# Design review: a minibinder for a bacterial CarD-family transcriptional regulator

Target sequence: MVFECGHKVVHKTHGVGEIQGTEILELGGHQQDYYILKIISTGLKVRFPKQSSQQIVRSLVSELEINKIFEIISSPAKSYSMVWNRRKKEFNEKINSGSIFEIAEVYRDLKNKTDGKELSFGEKEMMEKAKARLVSEIAAARSVSDDEISGLIDETKVS

Starting binder sequence: QNAPAFDDAEGIKAMYKFVLEGRKQGKSKKQIRKELIELLRKNGYDYVVDAYIDEAFYIVFENN

Folding the sequences together gives this model.
């Protein structure tokens, strides 16, 4: 894959970024070619190898994918019997899986908890992390503000 | 000064050096990878995309 400056892609762990250019890094006498990606939410500049791009970045979501995201977050939460440390590991794996749909599932399962209990601090942090990823990706794909998408997500109820 | 991304230039070089040092010490690839992941986790990075780690291993073990 070849990316041009200004092209927006989604980094698996950092979220939406914009291609700034390329850089050669010397690692033990070997020259390795990297894309430079500016993460929109943080301004951080990160690198990913040109030859491993498909394993690290993906395209912005389509309208069909956005529709599926909203279907997922409006569906009933999956029930979990495991303790928080195991759930936290599973949720972190899903958020970093490269699948926006797995990120949507994490948000759904925390937002739509069926046990009636208030979310713990750790659960709230995980939910907000998943939400931020959904908001930034949908907002970038639709060229609208994060606040607009955040409002749409907040208004989405189990159906 | 910040919590720089592990995938900035300094982080990429540091991962390469860590793998190279493990090889020099005679550690297996499996042991080096486990230790690298643990080091990254201790420094506040809950997850690093495996492709970055794989690149460091490729350079140290395959590209020489």
């Amino acid at each position: 894959m070849v990316f041009e400056c200004g092209h927006k892609v989604v980094h698996k762990t950092h979220g939406v970024g914009e291609i700034q250019g390329t850089e050669i890094l010397e690692l033990g006498g070997h020259q390795q070619d990297y894309y430079i990606l500016k993460i929109i939410s943080t301004g951080l500049k990160v690198r990913f190898p040109k030859q491993s791009s498909q394993q690290i970045v993906r395209s912005l979501v389509s309208e069909l994918e956005i529709n599926k995201i909203f279907e997922i977050i409006s569906s009933p939460a999956k029930s979990y019997s495991m303790v928080w440390n195991r759930r936290k590991k599973e949720f972190n794996e899903k958020i970093n899986s490269g699948s926006i749909f797995e990120i949507a599932e994490v948000y759904r399962d925390l937002k739509n908890k069926t046990d009636g209990k208030e979310l713990s601090f750790g659960e709230k942090e995980m939910m907000e992390k998943a939400k931020a990823r959904l908001v930034s990706e949908i907002a970038a794909a639709r060229s609208v503000s994060d606040d607009e998408i955040s409002g749409l997500i907040d208004e989405t109820k189990v159906s | 000064q910040n919590a720089p991304a592990f995938d900035d230039a300094e982080g990429i070089k540091a991962m390469y050096k860590f793998v190279l040092e493990g090889r020099k010490q005679g550690k297996s690839k499996k042991q080096i990878r486990k230790e690298l992941i643990e080091l990254l986790r201790k420094n506040g990075y809950d997850y690093v995309v495996d492709a970055y780690i794989d690149e460091a291993f490729y350079i140290v073990f395959e590209n020489n």

All structures and binding outcomes here are computed predictions, not measurements.

## Helix 1 and the binder's loops

Variant 1 makes the binder edits Y16K and Y47L and is a far poorer predicted binder than the start. Originally, binder Y16 rests on target L27 and G28, and binder Y47 on target T13 and N96. Losing both aromatic surfaces may explain the drop, but the variant cannot be placed reliably, so its contacts are unknown.

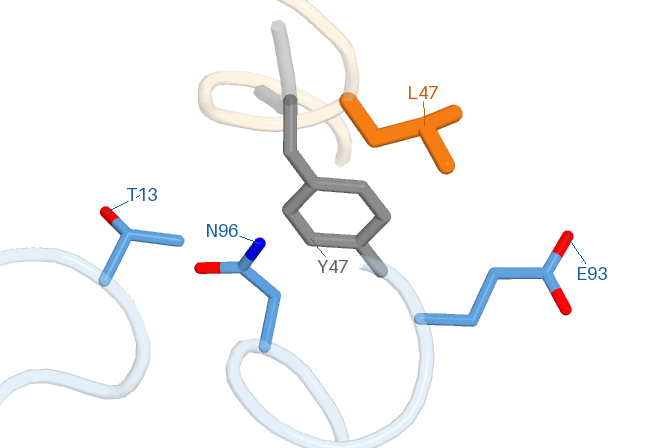
Y47L is overlaid on the earlier pose, with the old side chain gray, the new one orange, and target T13, E93 and N96 blue. The close-ups each come from a single predicted structure, whose polar contacts are dashed; a bond that most other predictions lack is treated as absent in the text.

With D7R and D8W, variant 2 is strongly disfavored by the calculation. Binder D7 hydrogen-bonds to target H11 and H14, lies against V46 and pairs backbone to backbone with R47, while binder D8 only grazes the target. No dependable pose emerges, but a long, positive arginine plausibly fits badly where a short carboxylate meets histidines.

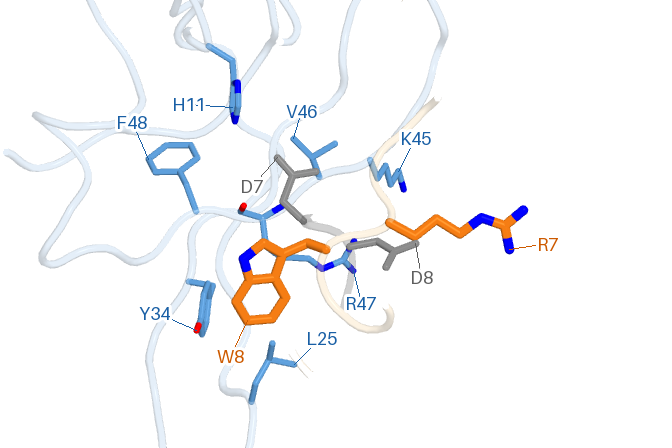
D7R and D8W are overlaid on the earlier pose, near target H11, K45, V46 and R47.

## Helix 3 and the target's strands

Variant 3, Y52D with N63L, underperforms the start in silico. Binder Y52 hydrogen-bonds to target H11 and the R47 backbone, and nestles against R47, F48 and I56. Binder N63 hydrogen-bonds to target H30. The new binding mode is uncertain, though aspartate has neither tyrosine's reach nor its ring, which makes Y52D the likelier cause.

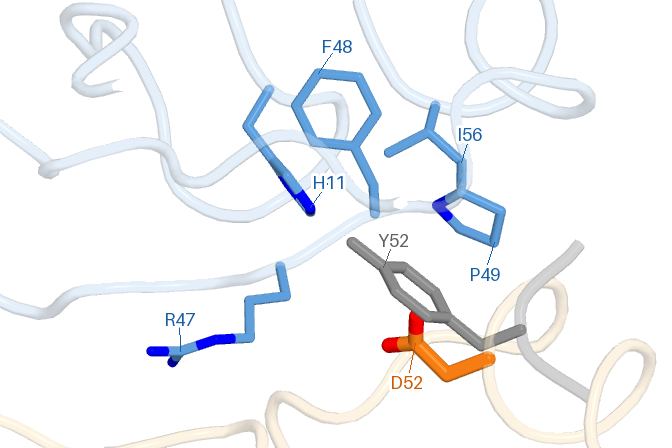
Y52D is shown with target H11, R47, F48 and I56.

Variant 4 combines Y47M, E55Q and N63Y, and predicted binding is about unchanged, leaving the start as the running best. Binder M47 still meets target T13 and N96. Binder Q55 stays against target P49 but loses the hydrogen bond to Q51, while binder Y63 trades hydrogen bonding with target H30 for Q32. These changes may be minor or may cancel.

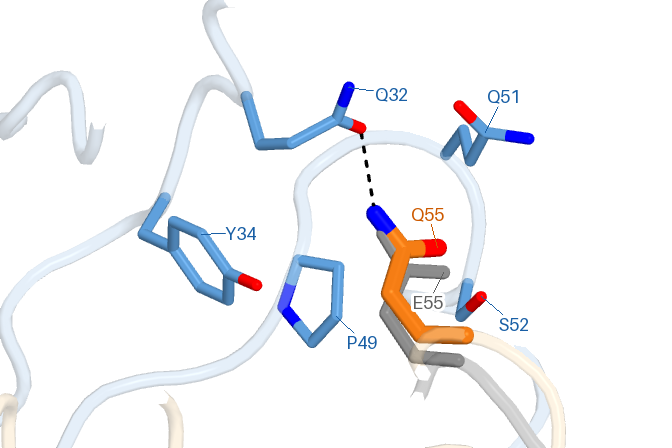
E55Q is shown beside target P49 and Q51.

Variant 5 pairs E55H with N63L and is a far better predicted binder, becoming the running best. Binder E55 touched target P49 and hydrogen-bonded to Q51. Histidine instead sits against target Q32, Y34 and P49 and hydrogen-bonds to Y34. Binder L63 gives up a side-chain hydrogen bond to target H30 but keeps the backbone bond and the packing. A flat ring that also hydrogen-bonds seems to suit the partly polar patch around target Y34, although neither edit is tested alone.

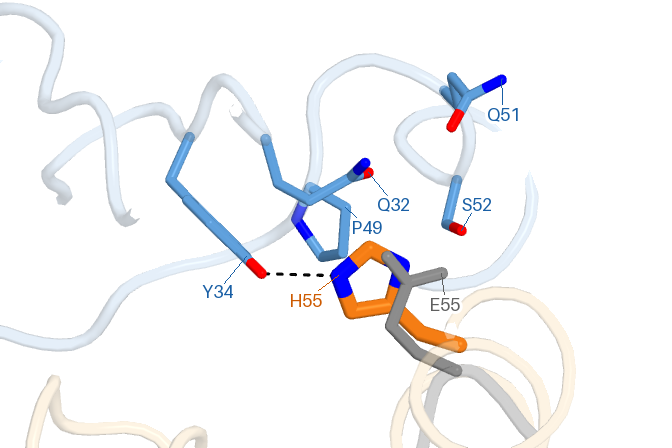
E55H is shown among target Q32, Y34, P49 and Q51.

Y16W and H55F make variant 6 less likely to bind than the running best, by the model. Binder W16 still covers target L27 and G28 but lacks tyrosine's hydrogen bond to the G28 backbone. Binder F55 meets target Q32, P49 and Q51 and loses Y34, suggesting that a ring alone is not enough. Elsewhere, binder D7 exchanges its contacts with target H14 and V46 and its backbone pairing for a salt bridge and a different hydrogen bond to target R47, while binder D8 bonds to target H11.

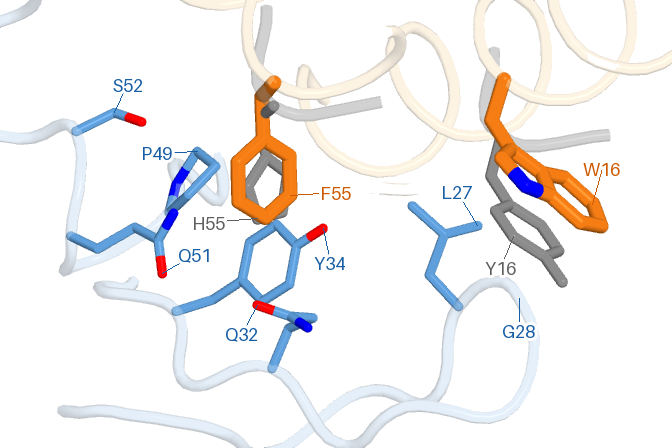
H55F and Y16W are shown with target L27, G28, Q32, Y34 and P49.

## The N-terminal loop and helix 1

Variant 7, F6Y with I12F, is favored by the calculation and becomes the running best. Binder F6 has no consistent target contact, whereas Y6 just reaches target T13. Binder F12 keeps isoleucine's contacts with target L25 and Y34 and extends to R47, and binder N64 gains a hydrogen bond to the target G28 backbone. Any of these could contribute.

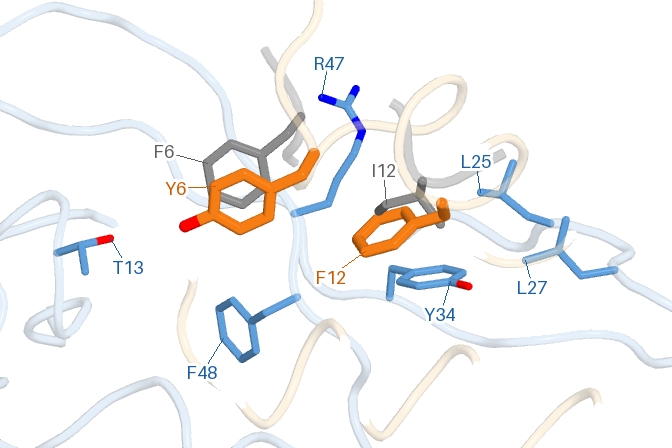
I12F and F6Y are shown with target T13, L25, Y34 and R47.

Variant 8 applies D8S and F12I and performs about as well in silico, so neither edit is kept. Binder S8, like the aspartate, only brushes target R47. Binder I12 loses contact with that arginine, and binder N64 loses its bond to target G28, which suggests that neither interaction is essential.

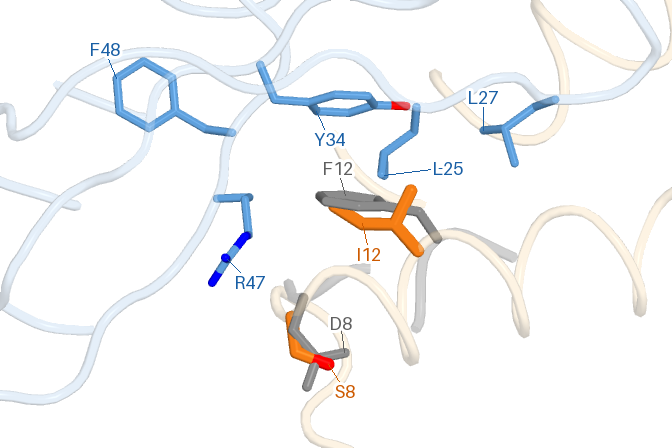
F12I and D8S are shown near target L25, Y34 and R47.

## Helix 3, its preceding loop and the N-terminal segment

Y47N and V49P, in variant 9, leave predicted binding about level, and variant 7 remains the running best. There, binder Y47 spans target N92, E93 and N96, whereas the smaller asparagine reaches only N96. Proline moves binder position 49 from target K12 to T13, and binder F12 picks up target P49. The new contacts may offset those lost.

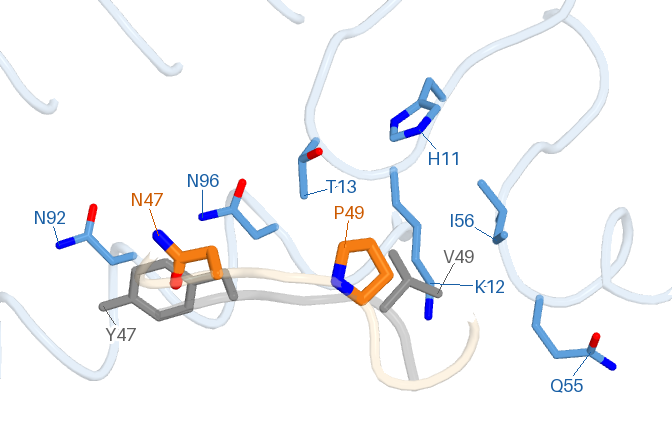
Y47N and V49P are shown with target K12, T13, N92 and N96.

In variant 10, with A51L and Y52F, predicted binding is much weaker. Binder A51 sits against target I56, where leucine may be too bulky. Phenylalanine lacks the hydroxyl that lets binder Y52 bond to target H11 and the R47 backbone. With no trustworthy pose, crowding and lost hydrogen bonds both remain possible causes.

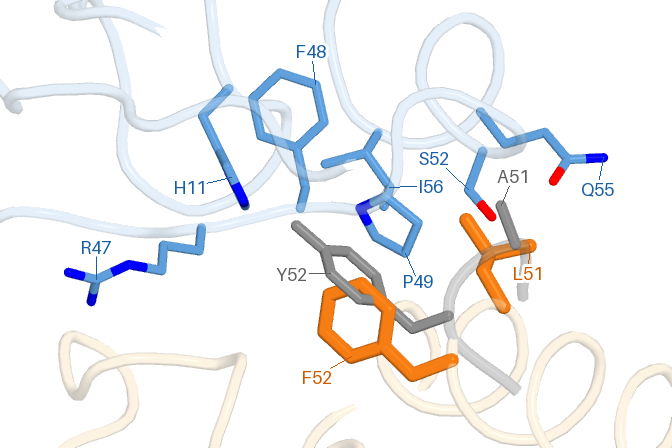
Y52F and A51L are shown with target H11, R47, F48 and I56.

Variant 11 brings together D8S, F12I and V49P and is about as likely to bind, by the model, so the running best stands. Binder S8 remains at the fringe of target R47, binder I12 keeps target L25 and Y34 without R47, and binder P49 meets target T13. Binder N64 again loses its bond to target G28 with no evident net cost.

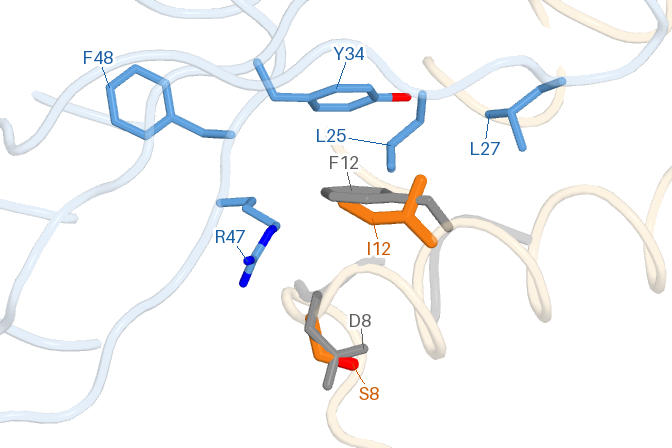
F12I and D8S are shown beside target L25, Y34 and R47.

Variant 12 carries V49T, H55Q and L63A and underperforms by a wide margin in silico. The edits replace the valine against target K12, remove the ring against target Q32, Y34 and P49, and shorten the side chain beside target H30. Reduced packing along helix 3 is a reasonable guess, but the model settles on no clear arrangement.

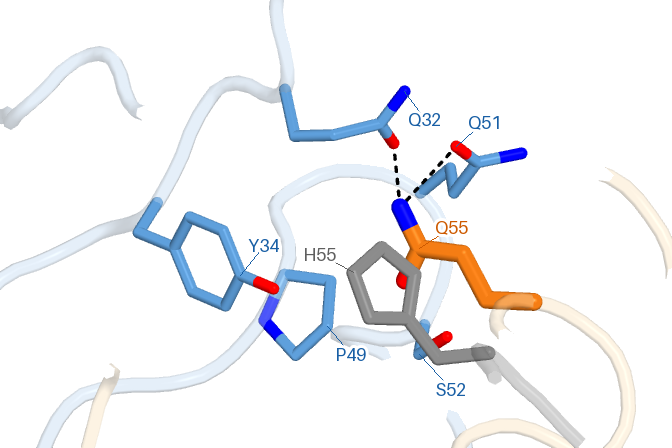
H55Q is shown with target Q32, Y34 and P49.

Variant 13 combines A3I, F12I and V49P and is a better predicted binder, replacing variant 7 as the running best. Binder position 3 makes no lasting target contact as either residue. Binder I12 and P49 behave as in variant 11, but binder D8 is retained and now forms a salt bridge with target R47. That charge pair may help, though the contacts do not reveal what A3I contributes.

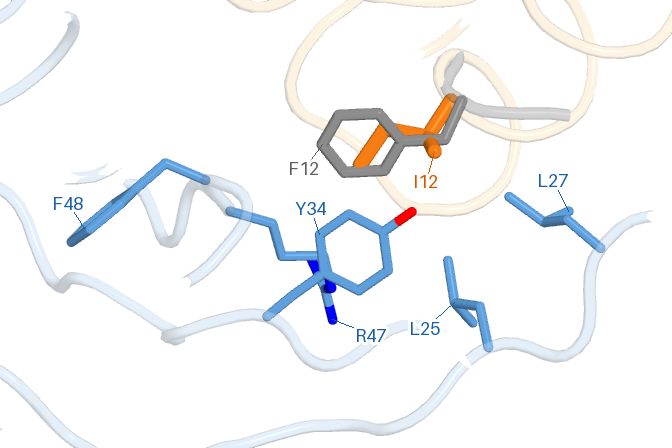
F12I is shown with target L25, Y34 and R47.

## Around target Y34 and N96

The calculation disfavors variant 14, H55N with N64Q, relative to the running best. Binder N55 hydrogen-bonds to target Y34 and Q51 and touches P49, but lacks histidine's packing against Q32 and Y34. Binder Q64 gains a bond to the target G28 backbone, and binder I12 reaches target R47. These additions apparently do not make up for the ring.

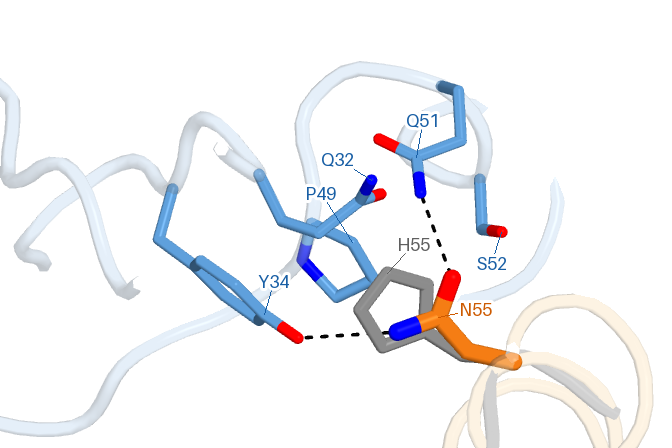
H55N is shown with target Q32, Y34, P49 and Q51.

With Y47N and H55D, variant 15 is a poorer predicted binder. Binder D55 keeps the hydrogen bond to target Y34 and contact with Y34 and P49, but loses Q32. Binder N47 gives up target N92 and E93. Since Y47N is tolerated in variant 9, the smaller, charged residue at position 55 is the likelier cause.

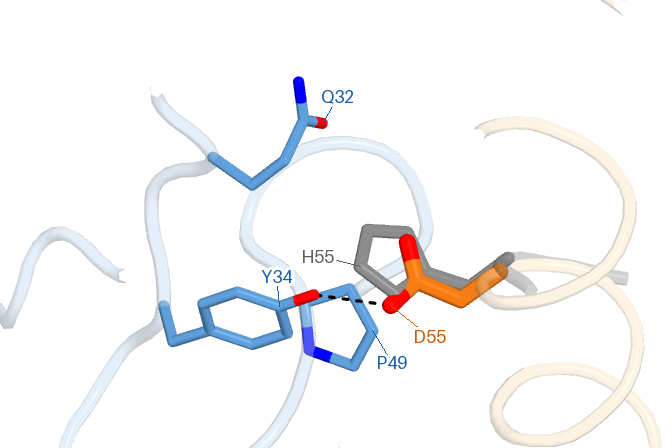
H55D is shown with target Q32, Y34 and P49.

Predicted binding is weaker for variant 16, Y47H with H55S. Binder H47 retains only target N96, and the short binder S55 hardly reaches target Y34 and P49. Binder I12 and Y52 gain contacts with target R47 and P49, respectively, seemingly too little to compensate.

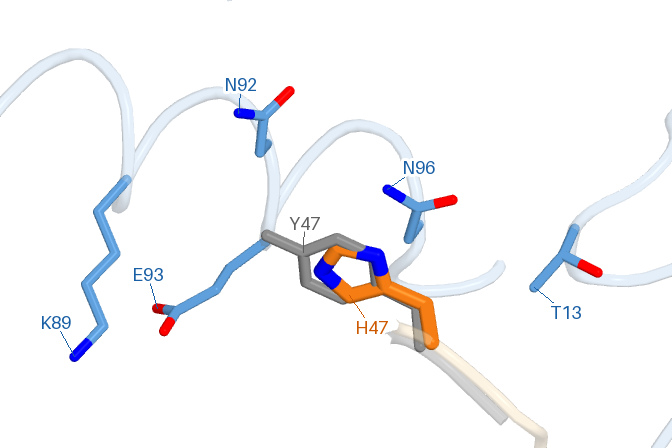
Y47H is shown with target N92, E93 and N96.

Variant 17, I12M with Y47N, is less likely to bind, by the model. Binder M12 keeps target Y34 but trades L25 for R47, and binder N47 again holds only target N96. Both isoleucine and phenylalanine at position 12 touch target L25, so losing that hydrophobic contact may matter, though Y47N could share the cost.

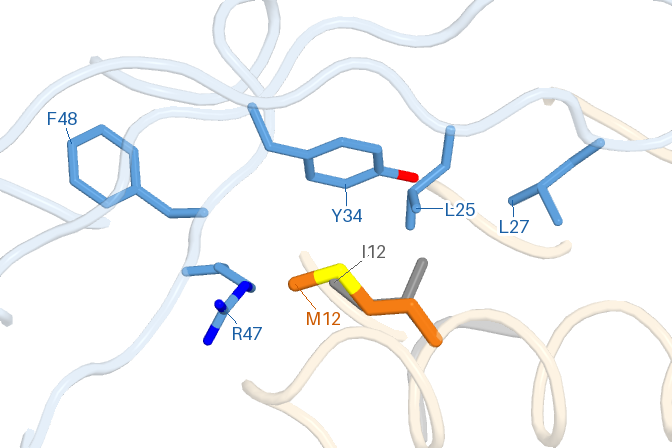
I12M is shown with target L25, Y34 and R47.

D8F and H55V leave variant 18 strongly disfavored by the calculation. Phenylalanine cannot form binder D8's salt bridge with target R47, and valine has neither binder H55's ring nor its ability to hydrogen-bond to target Y34. Both losses may count, but the pose is too uncertain to tell.

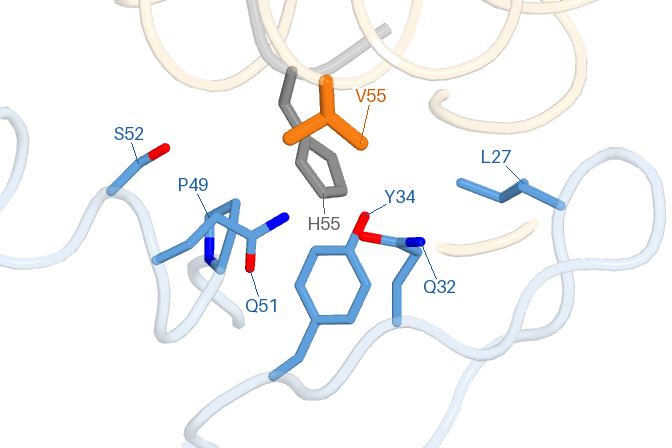
H55V is shown with target Q32, Y34 and P49.

## The whole interface

The overall best is variant 13, which differs from the start by A3I, F6Y, V49P, E55H and N63L. It is a far better predicted binder than the start, with a confidently modelled interface.

Final binder sequence: QNIPAYDDAEGIKAMYKFVLEGRKQGKSKKQIRKELIELLRKNGYDYVPDAYIDHAFYIVFELN

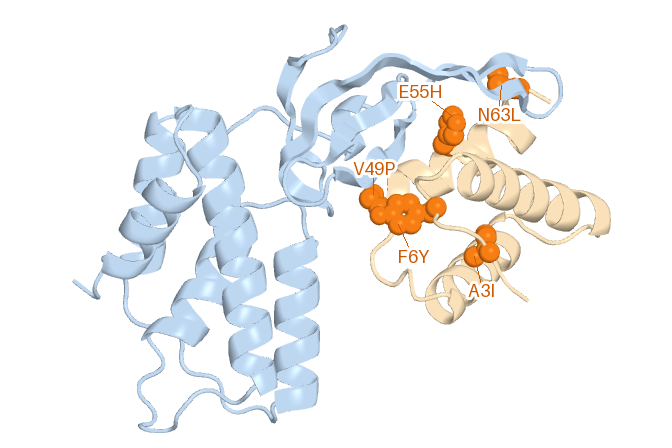
The final complex is shown with the target pale blue, the binder pale orange, and side chains that differ from the start as orange spheres.

On binder helix 3, the predictions favor histidine at 55, the only residue tried that both packs against target Q32, Y34 and P49 and hydrogen-bonds to Y34. Every variant replacing it has weaker predicted binding, though each carries other edits. They also favor tyrosine at 52 for target H11 and the R47 backbone, a small residue at 51 beside target I56, and hydrophobic side chains at 59 and 63 against target L27, Q32 and H30.

Toward the binder's N-terminus, the favored pattern is Y6 hydrogen-bonding to target T13, and acidic D7 and D8 facing target H14 and R47. Binder A9, K13 and Y16, with isoleucine or phenylalanine at 12, cover target L25 and L27. Binder loop positions 47 and 49 appear more tolerant, with tyrosine and proline in the best design.

As far as combined edits allow a judgment, the predictions argue against putting bulky residues in place of the binder's aspartates at 7 and 8, replacing its tyrosines at 16 and 52 or its histidine at 55, enlarging position 51, or giving up position 12's contact with target L25.